# Substitutions in a nanobody directed at Pal

The target was the peptidoglycan-associated lipoprotein Pal from Verrucomicrobiota.

Target sequence: MGEYALSDVDGLPADGDRSVVDPVYFAYDSSQVNPEEAGKVEKVAELLNKNKWQGVIVEGHTDERGSREYNLALGERRALAVRDYLISLGVDPSKIQTKSYGEEMPDNMGHDESAWRANRRAVFAMY

Starting nanobody (VHH), numbered sequentially along the chain: QVQLQESGGGLVQAGGSLRLSCVASGRTISDDLMVWFRQAPGKERKFVAAIRIAFMNYAESVKGRFTISRDNAKNTVHLQMNSLKPEDTAVYYCHSIELPPFTFYWGKGTQVTVSS

Here is the predicted structure of the unmutated complex.
């Protein structure tokens, strides 16, 4: 049984299970992990501790406002902030990968504040 | 203004126990991520244990032997260290992380020496 992600044979982790822990949500144009969201990151750390999971991909997302390249970078900053908190919680950095989708993978396709709030997020893909 | 003061270190024989305390002044740490790190001579500082609210995590090398806890009334975090081994010999540092914006505070450390 491999030391790789369970289903990824091409050098990238397989698409993980995104239903295990709810996303971390962010304020507009922010990458700060607020205390009310920190518990979600703490749950991921606990799950990785149980050795049932090989790792996590932290996937950064933005709403549609701003340029695509700005949002790709903002998504990356969101994923890295969550990664930094996971490391502070004692998670081995080798178990954490980050990825940014920028604005390209909205959870809500709308063009209003309720849609934008749903899209400003970091998603956990557990594998 | 914020200060973290460790105590409880010392010399102990292998198999023994010590209880470290970290008392904070200048701010309330009840909502902080509180972490113990240790650093052996000539080595990198390493994670030992962390606590925030109900969350707790331990380095694999100390699981089952060490217990982190906190006493919010005394603004204090503890590390109970049982079944000590010579490889636990290190300076133990208390570390506080305020969320947000991730302000870091460090104690001065307390020496733990485990003789064989």
């Amino acid at each position: 049984m491999g030391e790789y992600a369970l289903s990824d044979v091409d050098g990238l982790p397989a698409d993980g299970d995104r239903s295990v822990v709810d996303p971390v949500y962010f304020a507009y144009d922010s990458s700060q992990v607020n205390p009310e969201e920190a518990g979600k990151v703490e749950k991921v750390a606990e799950l990785l501790n149980k050795n049932k999971w090989q790792g996590v991909i932290v996937e950064g997302h933005t709403d549609e406002r701003g340029s695509r390249e700005y949002n790709l970078a903002l998504g990356e900053r969101r994923a890295l902030a969550v990664r930094d908190y996971l490391i502070s919680l004692g998670v081995d950095p080798s178990k954490i990968q980050t990825k940014s989708y920028g604005e390209e993978m909205p959870d809500n396709m709308g063009h209003d504040e309720s849609a934008w709030r749903a899209n400003r997020r970091a998603v956990f893909a557990m594998y | 203004q914020v200060q973290l003061q460790e105590s409880g270190g010392g010399l102990v024989q292998a198999g023994g126990s010590l209880r470290l305390s970290c008392v904070a002044s200048g701010r309330t740490i009840s909502d902080d991520l509180m972490v113990w790190f240790r650093q052996a001579p000539g080595k990198e500082r390493k994670f030992v244990a962390a606590i925030r609210i109900a969350f707790m995590n331990y380095a694999e090398s100390v699981k089952g032997r060490f217990t982190i806890s906190r006493d919010n009334a005394k603004n204090t975090v503890h590390l109970q260290m049982n079944s000590l081994k010579p490889e636990d010999t290190a300076v133990y540092y208390c570390h506080s992380i305020e969320l947000p914006p991730f302000t870091f505070y460090w104690g001065k450390g307390t020496q733990v020496t485990v003789s064989s």

All structures and binding effects described here were predicted by computation, and none was measured.

## 1. I97H and P100Y

The CDR3 substitutions I97H and P100Y were together predicted to weaken binding relative to the starting design. The binder's Ile97 had only grazed Pal's Ser88, whereas His97 lay against Tyr85 and Ser88 and formed a hydrogen bond with the serine. Tyr100 met the target's Pro35, as Pro100 had.

Elsewhere in the loop, the binder's Phe102 lost its contact with Pal's Tyr85. That loss may have outweighed the new hydrogen bond, although neither substitution could be blamed individually. The starting design remained the incumbent, meaning the best design so far and the parent of the next variant.

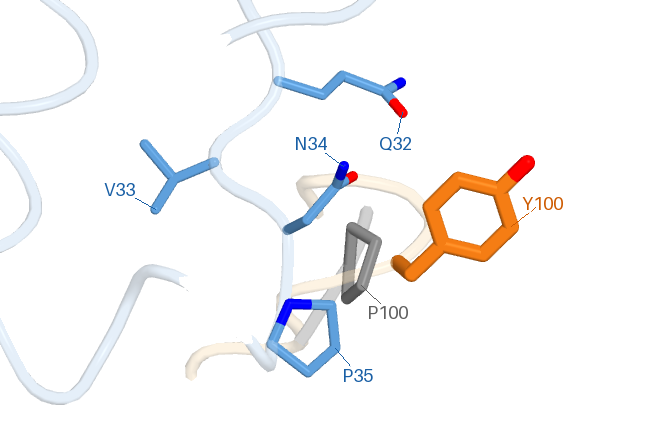
P100Y is shown beside Pal's Gln32, Val33, Asn34 and Pro35, with the old side chain in gray, the new one in orange and target residues in blue. Dashes in these pictures mark polar contacts in a single prediction; some don't hold up in repeat predictions, and the text doesn't count them.

## 2. L33V and P100Y

Pairing L33V in CDR1 with P100Y in CDR3 was predicted to diminish binding greatly. In the incumbent, Leu33 rested on a helical patch of Pal made of Tyr85, Ser88 and Leu89, while Pro100 touched the target's Pro35. The variant could not be placed reliably on Pal, so its contacts were unknown. Valine is shorter than leucine and may have failed to reach the patch, but the tyrosine could also have contributed. Both were discarded.

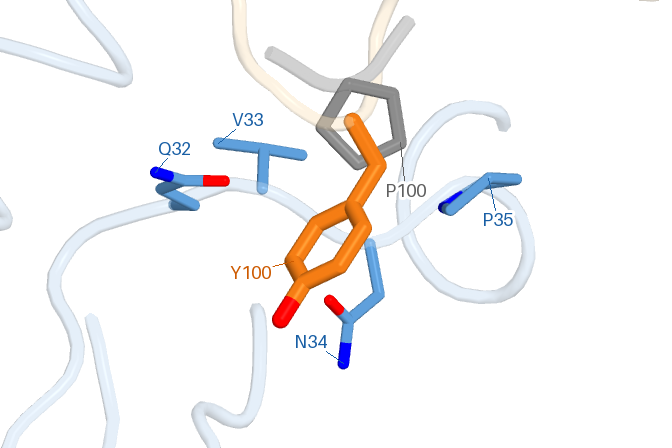
P100Y is shown with Pal's Gln32, Val33, Asn34 and Pro35.

## 3. I97L

On its own, I97L in CDR3 was predicted to strengthen binding. Where Ile97 had merely brushed the target's Ser88, Leu97 settled against Tyr85. The two side chains are hydrophobic isomers, but leucine branches one carbon farther from the backbone. That shape probably brought nonpolar surface up to the tyrosine ring without adding volume. This variant became the incumbent.

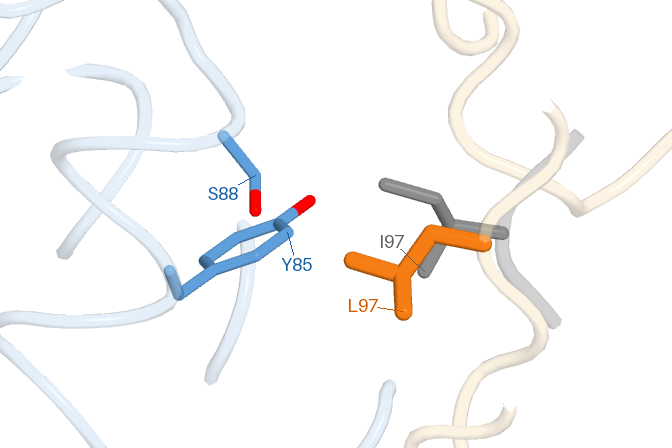
I97L is shown next to the target's Tyr85 and Ser88.

## 4. F55W

F55W, in CDR2, was predicted to weaken binding sharply. The binder's Phe55 had nestled among Pal's Glu42, Ala45, Glu46 and Leu89, where a phenyl ring can cover both aliphatic side chains and the nonpolar stems of glutamates. With Trp55, no dependable model of the complex emerged. Tryptophan preserves aromatic character, so its larger, differently shaped ring was the likely difficulty. The incumbent kept Phe55.

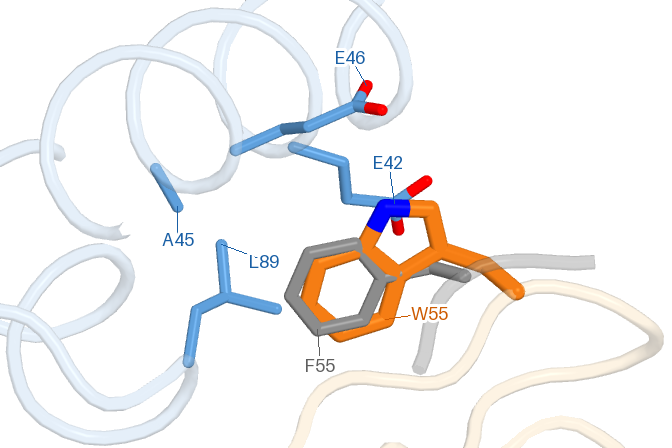
F55W is shown among Pal's Glu42, Ala45, Glu46 and Leu89.

## 5. L97F

The CDR3 substitution L97F was predicted to diminish binding by a wide margin. Phe97 contacted Pal's Tyr85 just as Leu97 had, but the binder's Phe102 left Tyr85 and met the target's Ala81 instead.

His97 in the first variant had also been accompanied by the separation of Phe102 from Tyr85. A reasonable inference was that a ring at position 97 crowded its neighbor off the tyrosine. A substitution can preserve its own contact while disturbing another. Leu97 stayed.

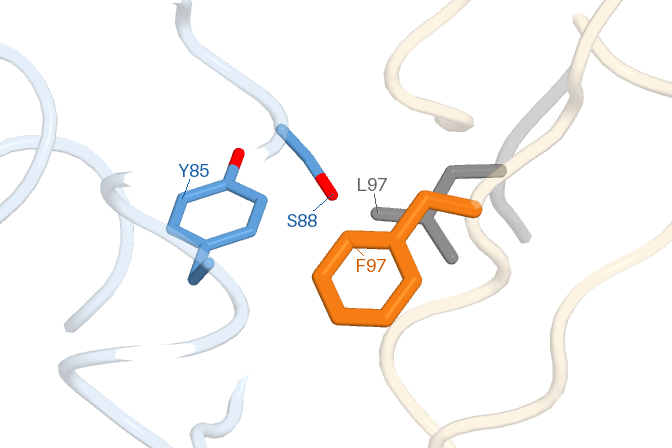
L97F is shown alongside Tyr85 and Ser88 of Pal.

## 6. R52Y and N57V

Introduced together in CDR2, R52Y and N57V were predicted to weaken binding severely. The incumbent's Arg52 formed a salt bridge with Pal's Glu42, and its Asn57 made hydrogen bonds to the target's Asn49 and the backbone of Leu89. The variant's position on Pal was uncertain.

Tyrosine lacks arginine's positive charge, and a valine side chain cannot form hydrogen bonds. Either change might have accounted for the result, and neither was carried forward.

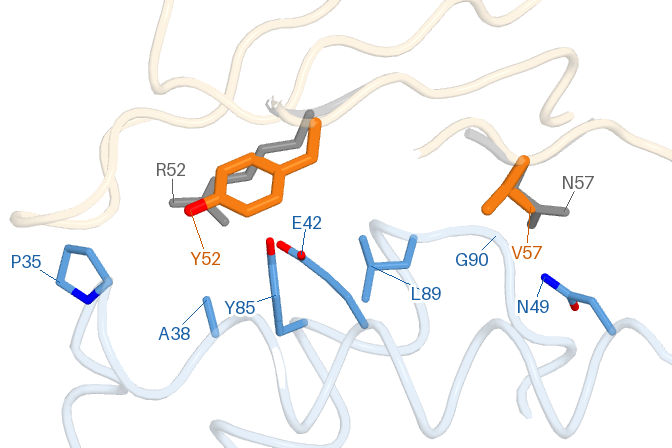
R52Y and N57V are overlaid on the incumbent's pose, with Pal's Pro35, Ala38, Glu42, Asn49, Tyr85, Leu89 and Gly90.

## 7. R52D

R52D alone was predicted to diminish binding drastically. It replaced the long, positive CDR2 side chain that paired with Pal's Glu42 with a short, negative one, and no trustworthy bound arrangement was found. Aspartate could not supply the salt bridge and may also have repelled the glutamate, two effects that a charge reversal cannot separate. Arg52 was retained.

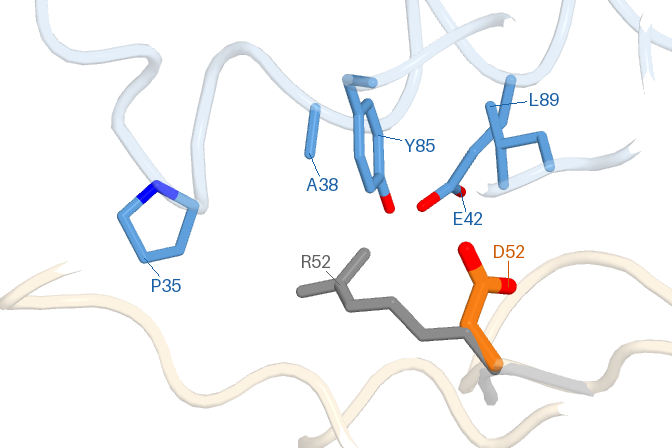
R52D is superimposed on the incumbent's pose near the target's Pro35, Ala38, Glu42, Tyr85 and Leu89.

## 8. L99F

A variant carrying L99F in CDR3 was predicted to weaken binding. In the incumbent, Leu99 leaned on Pal's Tyr85. Phe99 kept that contact and also reached the target's Asn34, Pro35 and Ala38. These contacts did not explain the decline, and they showed that a broader footprint need not improve a prediction. The incumbent was unchanged.

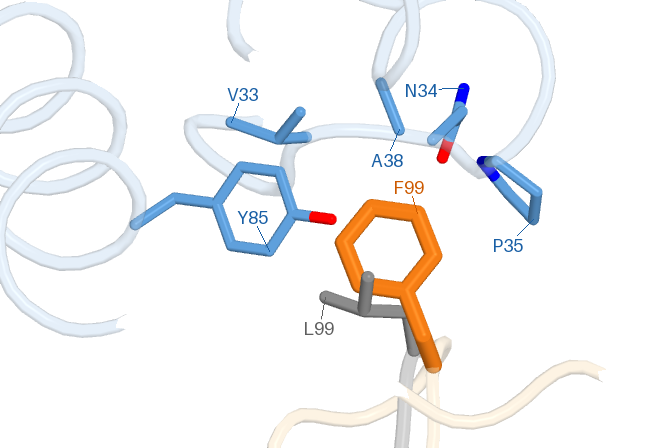
L99F is shown with Val33, Asn34, Pro35, Ala38 and Tyr85 of the target.

## 9. F55W and F104H

Combining F55W in CDR2 with F104H in CDR3 was predicted to diminish binding markedly. Trp55 still touched Pal's Glu42 and Leu89 but lacked the contacts that Phe55 had made with Ala45 and Glu46. The binder's position 104 remained peripheral: phenylalanine had skimmed the target's Ser88, and histidine skimmed Asp84 and Ser88.

Because F55W had already fared badly alone, a poorly fitting tryptophan was the likelier cause, though a cost from His104 could not be excluded. The pair was dropped.

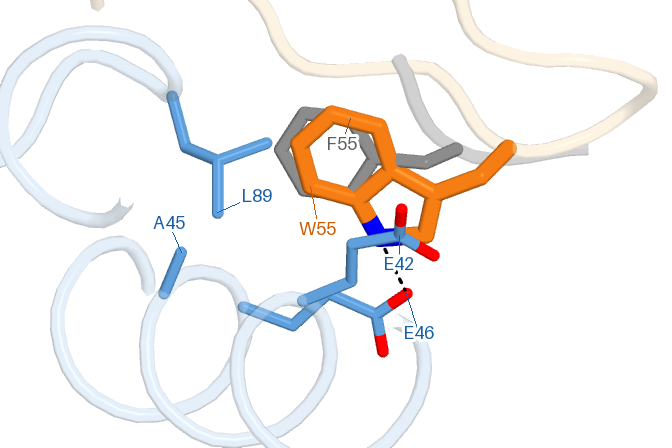
F55W is shown against the target's Glu42, Ala45, Glu46 and Leu89.

## 10. F55N

The CDR2 substitution F55N was predicted to weaken binding greatly. Phe55 had covered Pal's Glu42, Ala45, Glu46 and Leu89, whereas the asparagine variant had no well-defined placement. A small polar amide would be a poor replacement for that broad nonpolar face. Taken with F55W, the result suggested that this site was sensitive to both size and hydrophobicity. Phe55 stayed in place.

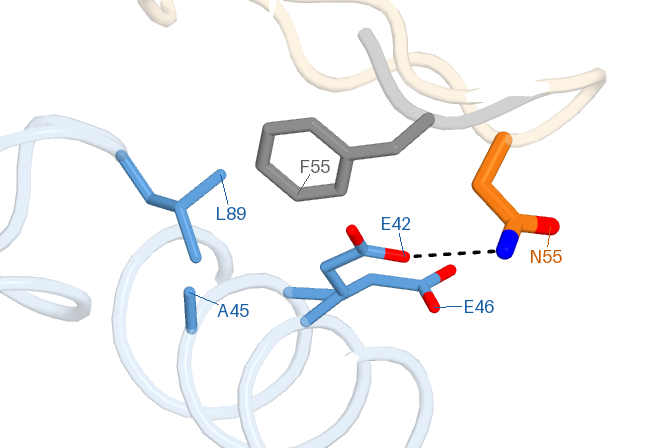
F55N is shown with Glu42, Ala45, Glu46 and Leu89 of Pal.

## 11. L33D

In CDR1, L33D was predicted to diminish binding steeply. The binder's Leu33 had sat against Pal's Tyr85, Ser88 and Leu89, and the variant gave no reliable complex to compare. Burying a carboxylate on this largely nonpolar patch would strip away its water with little compensation. Aspartate also shares valine's shorter reach, so both variants at this position were consistent with a need for leucine's hydrophobic bulk. Leu33 was kept.

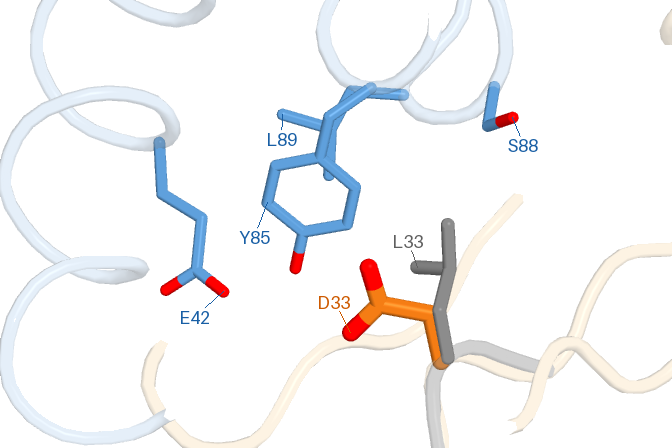
L33D is placed on the incumbent's pose beside Pal's Glu42, Tyr85, Ser88 and Leu89.

## 12. M56I and F102W

M56I in CDR2 and F102W in CDR3 were jointly predicted to boost binding. Neither methionine nor isoleucine at position 56 made a persistent contact with Pal. Phe102 had lain against the target's Asp84 and Tyr85. Trp102 kept Tyr85, gave up Asp84, reached the loop residues Gln32 and Val33, and formed a hydrogen bond with the Val33 backbone.

Tryptophan's larger ring and its NH donor offered a plausible explanation. However, F102W was not examined alone, and Ile56 might have helped indirectly by shaping CDR2. Both substitutions passed into the new incumbent, alongside Leu97.

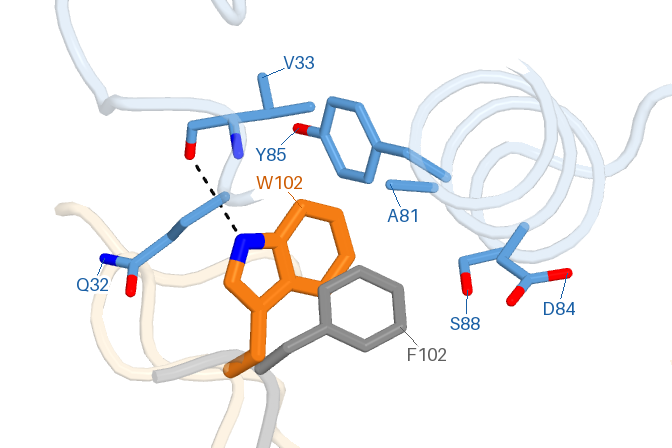
F102W is shown amid the target's Gln32, Val33, Ala81, Asp84, Tyr85 and Ser88.

## 13. N57W and P100V

The variant with N57W in CDR2 and P100V in CDR3 was predicted to weaken binding severely. Beforehand, Asn57 had been hydrogen-bonded to Pal's Asn49 and the Leu89 backbone, and Pro100 had touched the target's Pro35. Afterward, the binder could not be positioned with confidence.

A bulky indole would be unlikely to reproduce the geometry of asparagine's small amide. Still, both replacements of Asn57 came with a second substitution, so its importance remained an inference. Neither change was adopted.

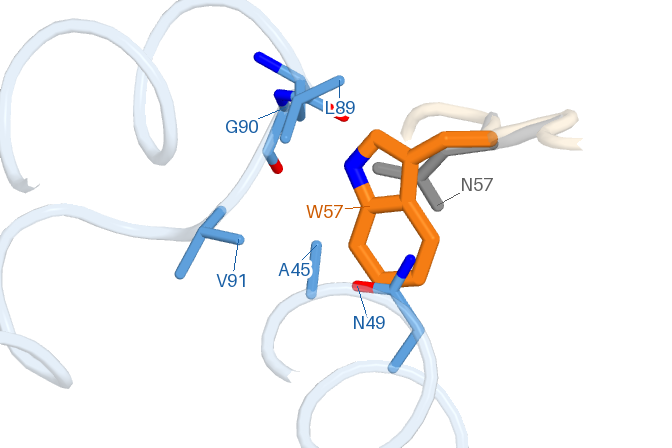
N57W is overlaid on the incumbent's pose with Pal's Ala45, Asn49, Leu89, Gly90 and Val91.

## 14. R52I

Changing CDR2 through R52I was predicted to diminish binding sharply. Isoleucine could not replace the salt bridge from Arg52 to Pal's Glu42, and no convincing bound structure resulted. Since isoleucine is neutral, charge repulsion was evidently unnecessary for a poor outcome. Loss of the long, positive side chain was the simplest explanation shared by the tyrosine, aspartate and isoleucine variants. The incumbent retained Arg52.

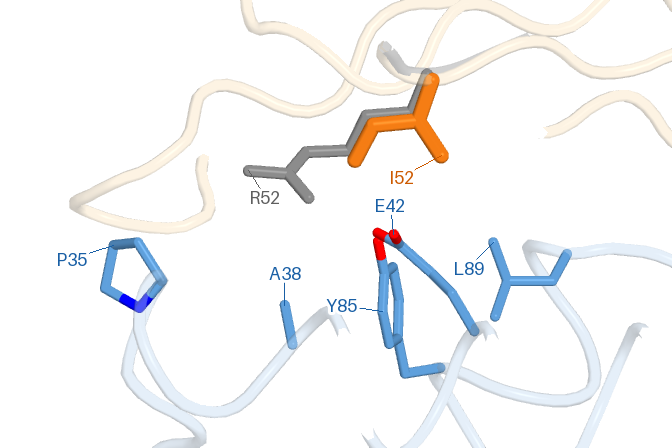
R52I is superimposed on the incumbent's pose near Pal's Pro35, Ala38, Glu42, Tyr85 and Leu89.

## 15. P100A

P100A, in CDR3, was predicted to strengthen binding. Ala100 preserved proline's contact with Pal's Pro35 and added Gln32. Meanwhile, the binder's Trp102 gained the target's Asp84 and stayed on Tyr85, but lost Gln32 and Val33, including the backbone hydrogen bond.

Replacing proline's ring with a methyl group may have let the loop settle more favorably. The bulkier tyrosine and valine had appeared only in poorer double variants, so their own effects were unresolved. The Val33 hydrogen bond appeared dispensable, at least with Ala100 present. This variant became the incumbent.

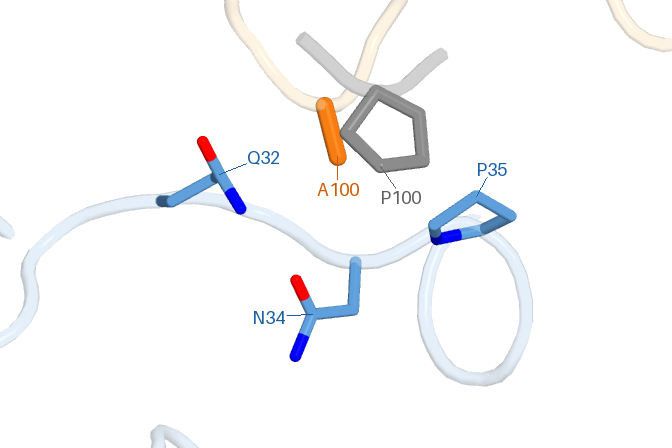
P100A is shown beside the target's Gln32, Asn34 and Pro35.

## The resulting design

The best design overall carried M56I, I97L, P100A and F102W. It was predicted to bind far more strongly than the starting nanobody, and its interface was modelled with confidence.

Final sequence: QVQLQESGGGLVQAGGSLRLSCVASGRTISDDLMVWFRQAPGKERKFVAAIRIAFINYAESVKGRFTISRDNAKNTVHLQMNSLKPEDTAVYYCHSLELAPWTFYWGKGTQVTVSS

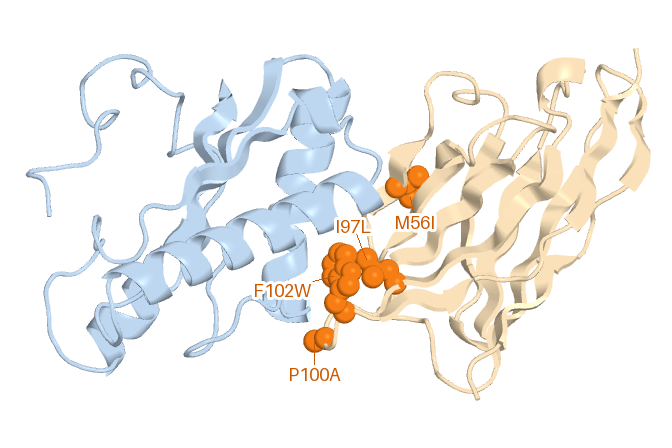
The whole final complex is shown with Pal in pale blue, the binder in pale orange, and the side chains from M56I, I97L, P100A and F102W as orange spheres.

## What Pal wanted from a binder

The predictions favored closely fitted hydrophobic side chains around Pal's Tyr85 and Leu89. The binder's Leu33, Leu97, Leu99 and Trp102 gathered around the tyrosine, while Leu33, Phe55 and the framework residue Phe47 met the leucine. Phe47, which also touched the target's Gly90, was never varied.

In CDR2, they favored a long, positive arginine at position 52 opposite Pal's Glu42, and a phenyl ring at 55 against Glu42, Ala45 and Glu46. Asparagine at 57 supplied hydrogen bonds to the target's Asn49 and Leu89 backbone, although support for it came only from paired substitutions. In CDR3, they favored leucine at 97 and 99, a small alanine at 100, and tryptophan at 102 when accompanied by Ile56.

The predictions argued against removing the positive charge at binder position 52, placing a short, charged side chain at 33, making 55 either larger or small and polar, and putting aromatic rings at 97 or 99. Overall, they favored suitable shape and preserved charge pairing over simply touching more of the target.